Minibinder replacements against a Thermotogota methyltransferase

The target was methylated-DNA--[protein]-cysteine S-methyltransferase from Thermotogota bacterium.

Target sequence: MIGIIPAAPGSVRIHVIDGALVRVELLNERLEAVPLHPFTEEFREYLQGRRSSFNLPFAFSTISATPFQEKVFRVVSTIPYGEVLTYSEVGRRIDPERGTKLARAVGQALKKNPLPIVIPCHRVVGKGDLGGFSPSLSWKVFLLNLERGTSKAVNEL

Starting binder sequence: SVRAAAEALAERARRGPPTPDELYEAVQRMIDAFFEELARRGDPRRLSPDDEQLLRLIVQQGKAIDRGPDAALEELERTLRFLDQ

This is the structural model for those sequences.
């Protein structure tokens, strides 16, 4: 099952199998909306700045996360709406003694995040920069500004 | 392609049981290949019944890893059989 939600940078396309979210795609193309209750309503509310968290079913087994990727995704999911951590800070949450050395591995795990927005990898930034983001830094800037409420975060045509 | 990724795992498994990390990475490669193929073709608003079933099989393969490599390889055989239809 597919849902599509328009957003200012393009579109969010979601895939649901057996009632569980299995993929979220951030697309630069603006696609026509496709409703998928209750999934698309929650994404639309978030993209409008009216929702700060999700109540959508997924499981780490469903998204095939490695044990290390799961640790990263669990820590990242604890970062509050409108806040950020650095890659090193995420690493230290995983391993307090050696976690600073994990910053690169954390970044690699987040590149493979199949559920952006829901697993809020956009809340992880570099020291003194934004770091990377797929499909583009425009998406990361949009999501960060939306959560901080500091700009005109609207669905523009 | 999904087939190329599935066949690579099957070839790897002939040399001995894959590790859990190798199984997770192989399933991730299958999922990535699935969405890359989908992006090049098809209706961006729908999955065909065959594409939906293939995605379900790949997801089931990922779930099976927790039951051990034999269960994961059993699901791989189902995926390869489906691709051969």
């Amino acid at each position: 099952m597919i849902g599509i939600i328009p957003a200012a940078p393009g579109s969010v396309r979601i895939h649901v199998i057996d009632g569980a979210l299995v993929r979220v795609e951030l697309l630069n193309e603006r696609l026509e909306a496709v409703p998928l209750h209750p999934f698309t309503e929650e994404f639309r509310e978030y993209l409008q700045g009216r929702r700060s968290s999700f109540n959508l079913p997924f499981a780490f087994s469903t998204i095939s996360a490695t044990p290390f990727q799961e640790k990263v995704f669990r820590v990242v999911s604890t970062i509050p709406y409108g806040e950020v951590l650095t890659y090193s800070e995420v690493g230290r949450r995983i391993d307090p003694e050696r976690g600073t050395k994990l910053a690169r591995a954390v970044g690699q795990a987040l590149k493979k995040n199949p559920l952006p927005i829901v697993i809020p990898c956009h809340r992880v930034v570099g020291k003194g920069d934004l770091g990377g983001f797929s499909p583009s830094l425009s998406w990361k800037v949009f999501l960060l500004n939306l959560e901080r409420g500091t700009s005109k975060a609207v669905n523009e045509l | 392609s999904v087939r190329a990724a599935a066949e690579a795992l099957a070839e790897r498994a002939r040399r001995g049981p894959p590790t859990p990390d190798e199984l997770y990475e192989a399933v991730q490669r299958m999922i990535d290949a699935f969405f890359e193929e989908l992006a090049r073709r098809g209706d961006p608003r729908r999955l065909s019944p065959d594409d939906e079933q293939l995605l379900r099989l790949i997801v089931q393969q990922g779930k099976a890893i927790d039951r051990g490599p034999d269960a994961a390889l059993e699901e791989l055989e189902r995926t390869l059989r489906f691709l051969d239809q």

All structures and binding effects here were computed, and would need confirming by experiment.

1. The starting binder served as the parent sequence for D32Y/R45E. Its Asp32 had formed a salt bridge with target Arg23, while Arg45 lay against target Ile4 and Val34 and paired with Glu32. The predicted verdict was greatly reduced binding. No reliable binding mode emerged, but the replacements probably cost both salt bridges and set like charges together.

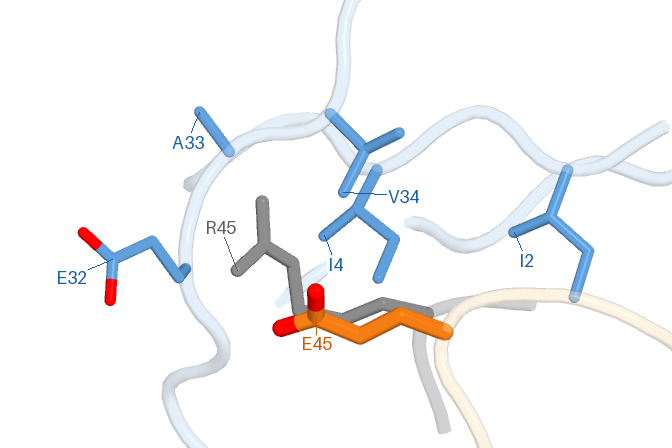
R45E is shown with the old side chain gray, the new one orange, and target residues including Ile4, Glu32 and Val34 blue. These views use one predicted model apiece and draw its polar contacts as dashes; only those that persist from model to model count as bonds in the text.

2. Q28A/R45Q changed Arg45 along with binder Gln28, which had hydrogen-bonded to target Gln69 and the Ser64 backbone. With both installed, the mutant was predicted to be a far inferior binder. Ala28 only grazed Ser64, and binder Lys63 left target Ser61. Gln45 retained Ile4 and hydrogen-bonded to the Glu32 backbone, apparently too little compensation for the missing polar contacts.

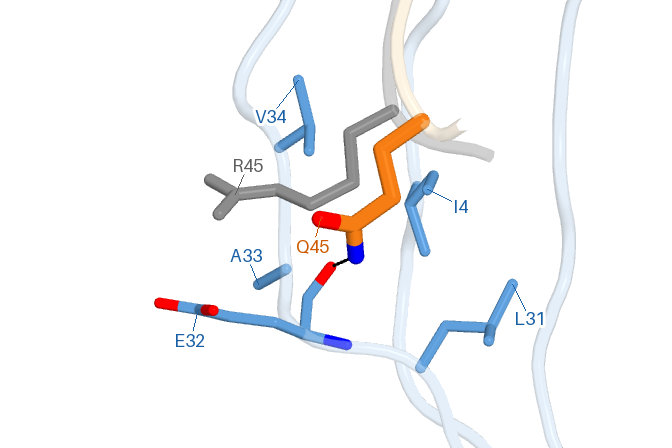
R45Q is shown near target Ile4, Glu32 and Val34.

3. V27L/R46Y altered binder Val27, which had rested on target Ser64, and Arg46, which had brushed target Ile2. With these in place, modelled engagement was much worse than for the parent sequence. Both new residues made similar contacts, but binder Tyr24 came off Ser64, and Gln28 traded its hydrogen bonds for packing against target Lys112. The larger leucine may have displaced helix 2.

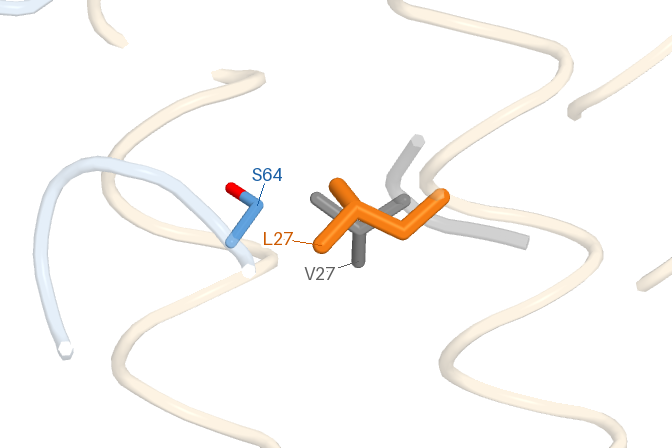
V27L is shown beside target Ser64.

4. E52L/R56G fell in binder helix 3, where Glu52 had skimmed target Met1 and Ile17, and Arg56 had lain on Ile17 and paired with target Asp18. As a result of the replacements, much predicted affinity was lost. The mutant could not be placed with confidence; glycine would remove the salt bridge and might also loosen the helix.

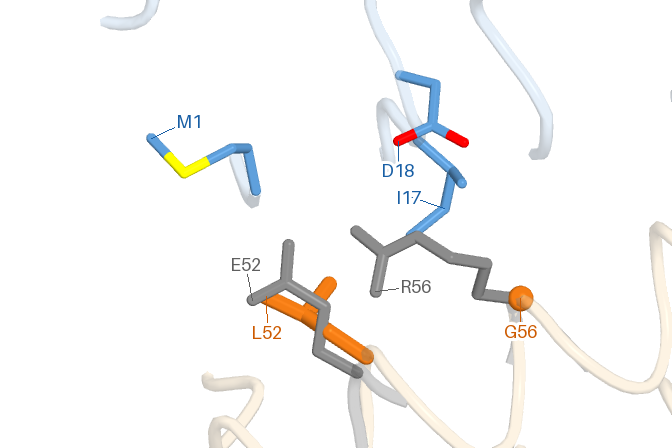
E52L/R56G is overlaid on the parent pose by target Met1, Ile17 and Asp18.

5. L55F/R56Q replaced binder Leu55 and Arg56, both previously seated against target Ile17. Computed engagement by this mutant waned sharply. Its position was uncertain, though glutamine could not preserve the charge pair with target Asp18, and phenylalanine may have crowded Ile17.

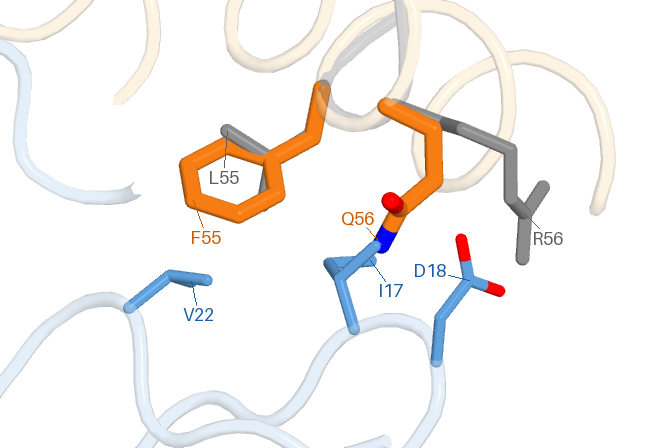
L55F/R56Q is overlaid on the parent pose by target Ile17, Asp18 and Val22.

6. V27W/L38V changed binder Val27, over target Ser64, and Leu38, at the edge of target His15. The computed verdict was much weaker binding. Neither new residue held a steady contact. Binder Tyr24 lost its Ser64 packing, Gln28 its Ser64 hydrogen bond, and Val59 its contact with target Thr62. As with leucine, this suggested little spare room at position 27.

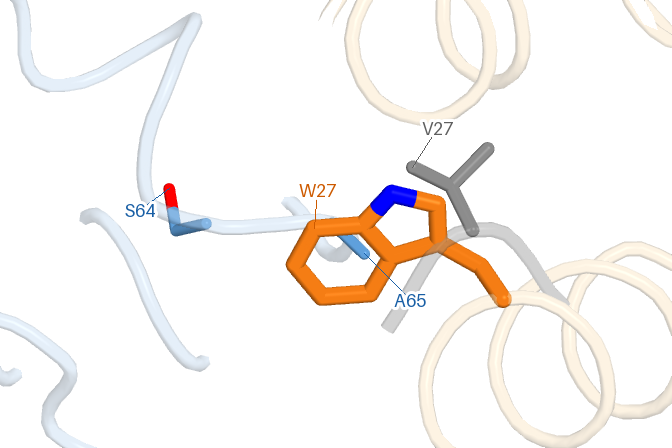
V27W is shown with target Ser64 and Ala65.

7. R56E/D66K reversed the charges of binder Arg56, the partner of target Asp18, and Asp66, which had scarcely reached target Ser61. With these installed, the binder was predicted to be far poorer. No dependable complex emerged, and repulsion between Glu56 and Asp18 was a plausible contributor.

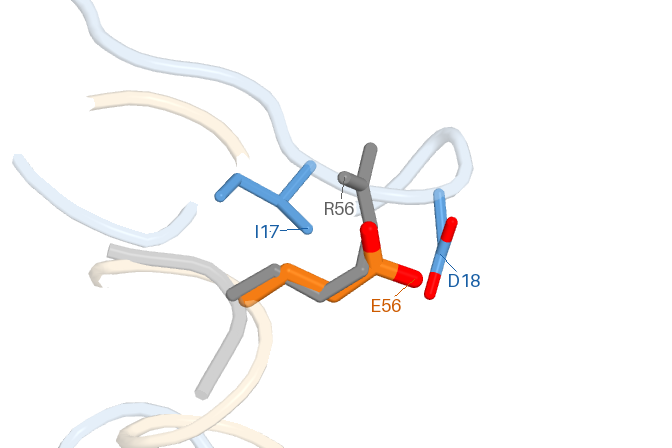
R56E is shown beside target Ile17 and Asp18.

8. F35N/L38Q put amides at binder Phe35, which had covered target His15 and Arg23, and Leu38, which had grazed His15. The modelled mutant engaged the target far worse than the parent sequence did. Its contacts were unresolved, but asparagine presumably could not replace the ring's broad packing surface.

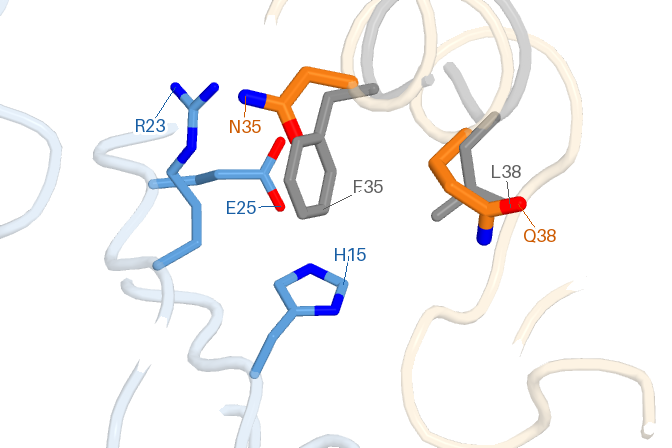
F35N/L38Q is overlaid on the parent pose by target His15, Arg23 and Glu25.

9. D21V/R45I replaced binder Asp21, in slight contact with target Thr66 and Pro67, and Arg45, the partner of target Glu32. Predicted affinity fell steeply as a result. The binding geometry was uncertain; isoleucine might suit target Ile4 and Val34, but offered Glu32 no charge.

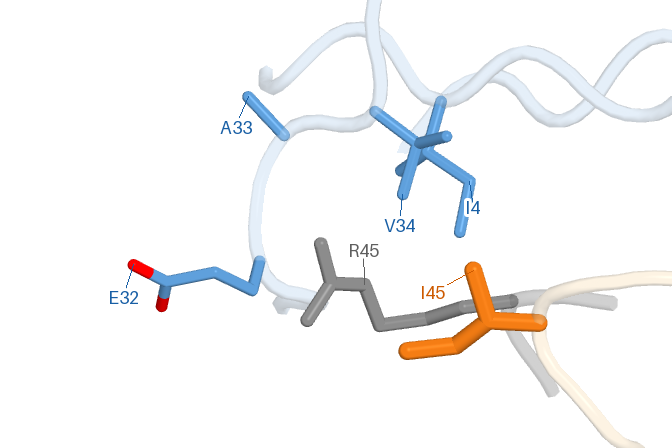
R45I is shown near target Ile4, Glu32 and Val34.

10. R45G/L47M altered the binder loop, where Arg45 had spanned target Ile4, Glu32 and Val34, and Leu47 had rested on Ile2. Modelled engagement weakened greatly. Gly45 merely brushed target Ile2 and Arg13, while Met47 settled on His15. Losing the arginine was the likelier cause, although the replacements were not separated.

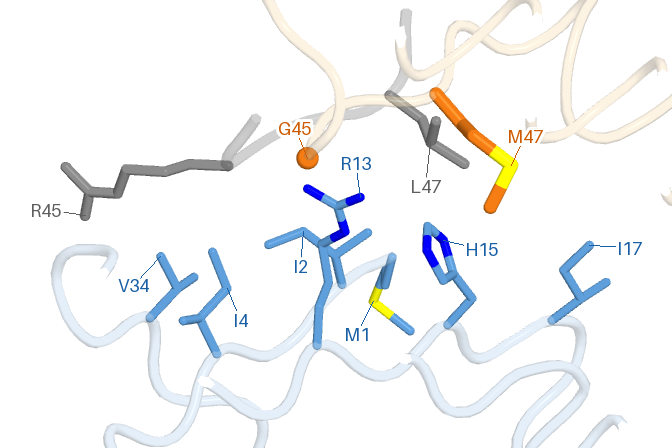
R45G/L47M is shown with target Ile2, Ile4, Arg13 and His15.

11. Q28R/F35R replaced binder Gln28, bonded to target Ser64 and Gln69, and Phe35, lying over target His15 and Arg23. The verdict was a large drop in predicted binding. No trustworthy arrangement was found, perhaps because Arg35 brought positive charge toward Arg23 and Arg28 could not reproduce glutamine's hydrogen bonds.

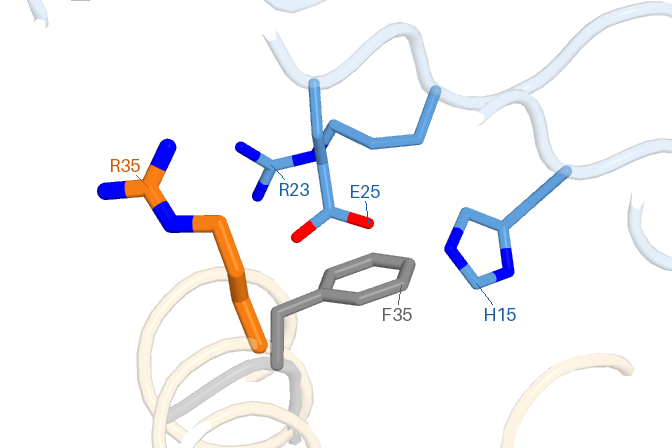
F35R is overlaid on the parent pose by target His15, Arg23 and Glu25.

12. F35E/L47N exchanged binder Phe35, on target His15 and Arg23, and Leu47, on target Ile2, for polar residues. The resulting binder was computed to be much inferior. It had no well-defined placement; any attraction between glutamate and Arg23 apparently failed to offset the lost hydrophobic surface.

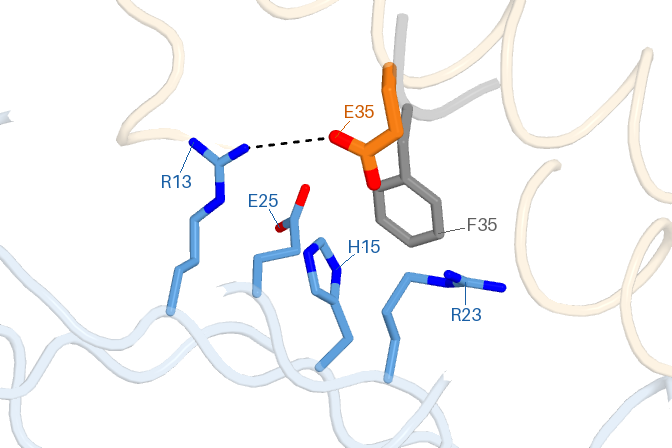
F35E is shown among target Arg13, His15, Arg23 and Glu25.

13. F35T/P44M changed the same phenylalanine and binder Pro44, which had touched target Leu31 and hydrogen-bonded through its backbone to Arg13. With both in place, predicted engagement was far below that of the parent sequence. Contacts could not be assigned, but the missing aromatic ring and a looser loop may both have mattered.

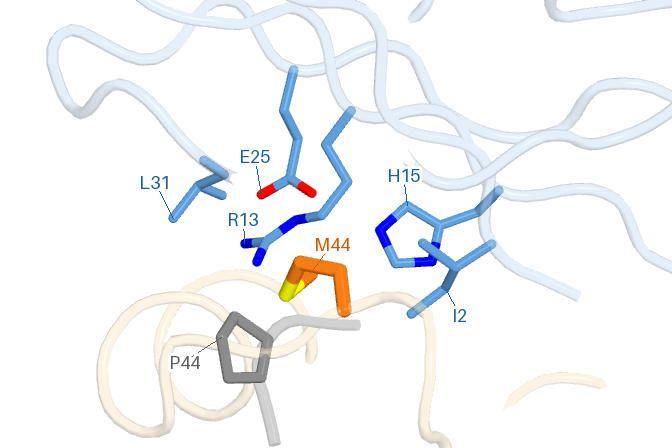
P44M is overlaid on the parent pose by target Arg13, His15 and Leu31.

14. P44Y/V59T replaced binder Pro44, beside target Arg13 and Leu31, and Val59, packed against target Thr62. Much of the computed affinity was lost. The complex was again poorly defined. Threonine is about valine's size, so losing proline's backbone restraint seemed the stronger suspect.

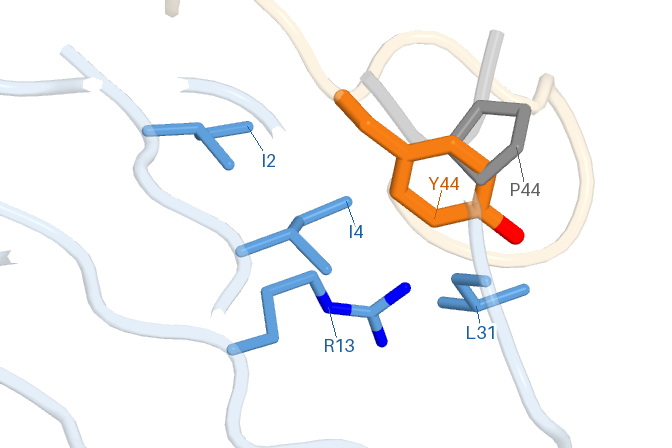
P44Y is shown with target Ile2, Ile4, Arg13 and Leu31.

15. I31V/R46H changed binder Ile31, which had grazed target Arg23 and Ser64, and Arg46, which had brushed target Ile2. Predicted engagement persisted about unchanged, and the starting binder remained the parent sequence. Val31 still skimmed Arg23, as His46 did Ile2, suggesting that these glancing contacts contributed little.

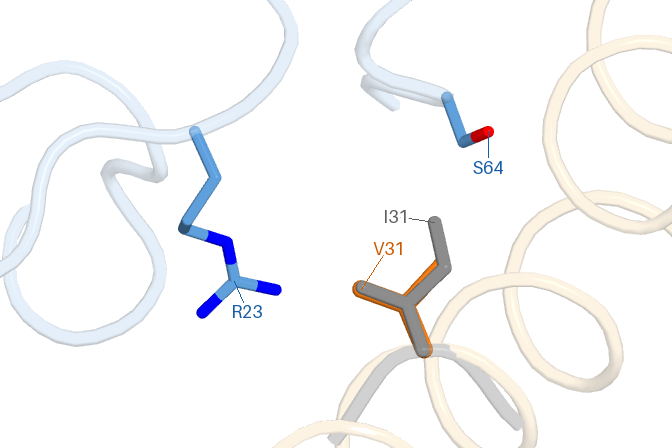
I31V is shown near target Arg23 and Ser64.

16. L47Y/G62A enlarged binder Leu47, on target Ile2, and Gly62, barely within reach of target Ser61 and Ser64. The predicted verdict was improved binding, and this mutant became the parent sequence. Tyr47 packed against target Met1, Ile2 and His15 and hydrogen-bonded to His15. Ala62 and binder Gln28 packed against Ser64, to which Tyr24 gained a backbone hydrogen bond. The ring's wider coverage, alanine's space-filling and helix-favoring methyl, or both could explain the gain.

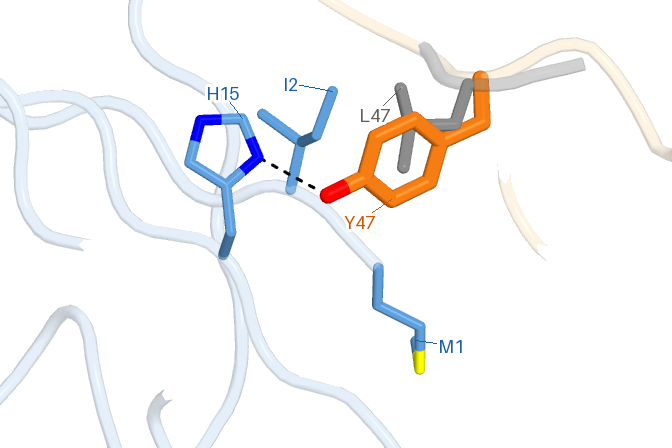
L47Y is shown with target Met1, Ile2 and His15.

17. Y47E/K63R replaced the new tyrosine, over target Met1, Ile2 and His15, and binder Lys63, against target Thr62. With these installed, the binder was predicted to be inferior, and neither was kept. Glu47 retained Ile2 and hydrogen-bonded to His15 and the Met1 backbone, while Arg63 only brushed target Asp18, Ser61 and Thr62. Hydrogen bonds apparently could not make up for reduced packing at the two positions.

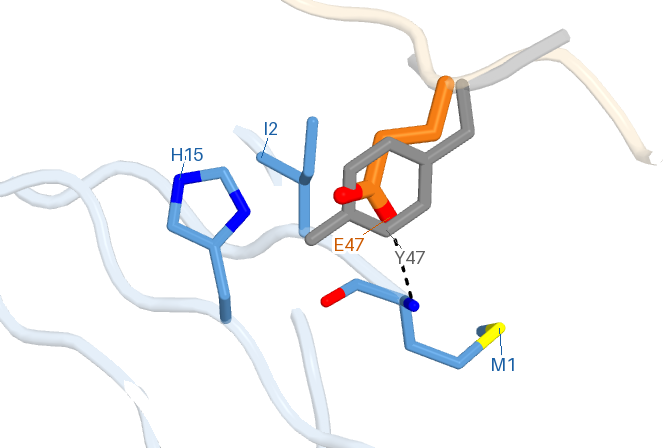
Y47E is shown beside target Met1, Ile2 and His15.

18. I31M/Q61V changed binder Ile31, then lightly touching target Arg23, Thr62, Ile63 and Ser64, and Gln61, which had no persistent target contact. With these in place, modelled engagement was better than for the parent sequence, and both were kept. Met31 only grazed Arg23 and Thr62, Val61 made no steady contact, and binder Gln28 lost its packing against Ser64. The contacts did not explain the improvement.

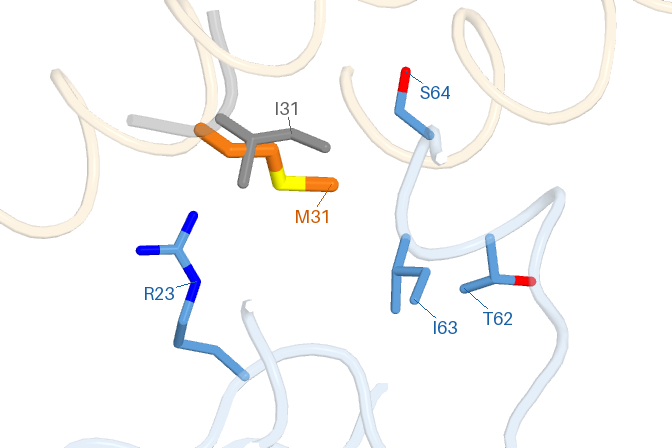
I31M is shown with target Arg23, Thr62, Ile63 and Ser64.

The best design carried I31M/L47Y/Q61V/G62A and was predicted to bind far better than the starting binder.

Final binder sequence: SVRAAAEALAERARRGPPTPDELYEAVQRMMDAFFEELARRGDPRRYSPDDEQLLRLIVQVAKAIDRGPDAALEELERTLRFLDQ

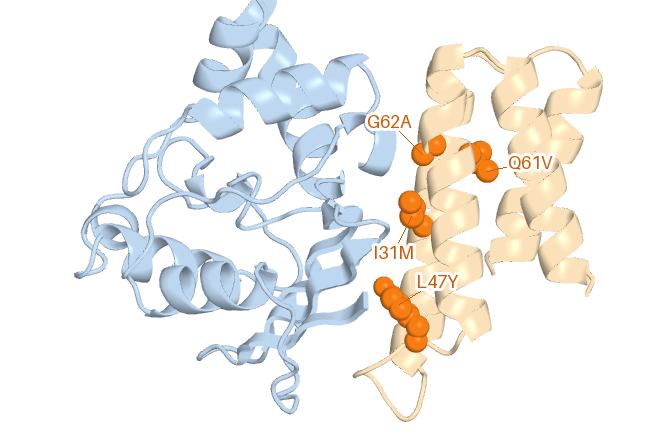
The final complex is shown with the target pale blue, the binder pale orange and the changed side chains as orange spheres.

The predictions favored a binder that fitted closely around target Ser64, with aromatic Tyr24 lying along target residues 64 to 67, compact Val27 and Ala62, and hydrogen-bonding Gln28. Over the target's strands they favored aromatic rings, Phe35 on His15 and Arg23 and Tyr47 on Met1, Ile2 and His15. Binder Pro44, Leu55 and Val59 supplied nonpolar packing against target Leu31, Ile17 and Thr62, and binder Glu52 ended up hydrogen-bonded to the Met1 backbone. The preferred charges were complementary, with binder Asp32, Arg45 and Arg56 facing target Arg23, Glu32 and Asp18, respectively. Binder Met31 and Val61 were favored together, for no evident interface reason.

The models disfavored mutants that removed those salt bridges, added bulk at position 27, put polar side chains at 35, or replaced Gln28 or Pro44. Since every mutant carried two replacements, each preference at a single position remained an inference.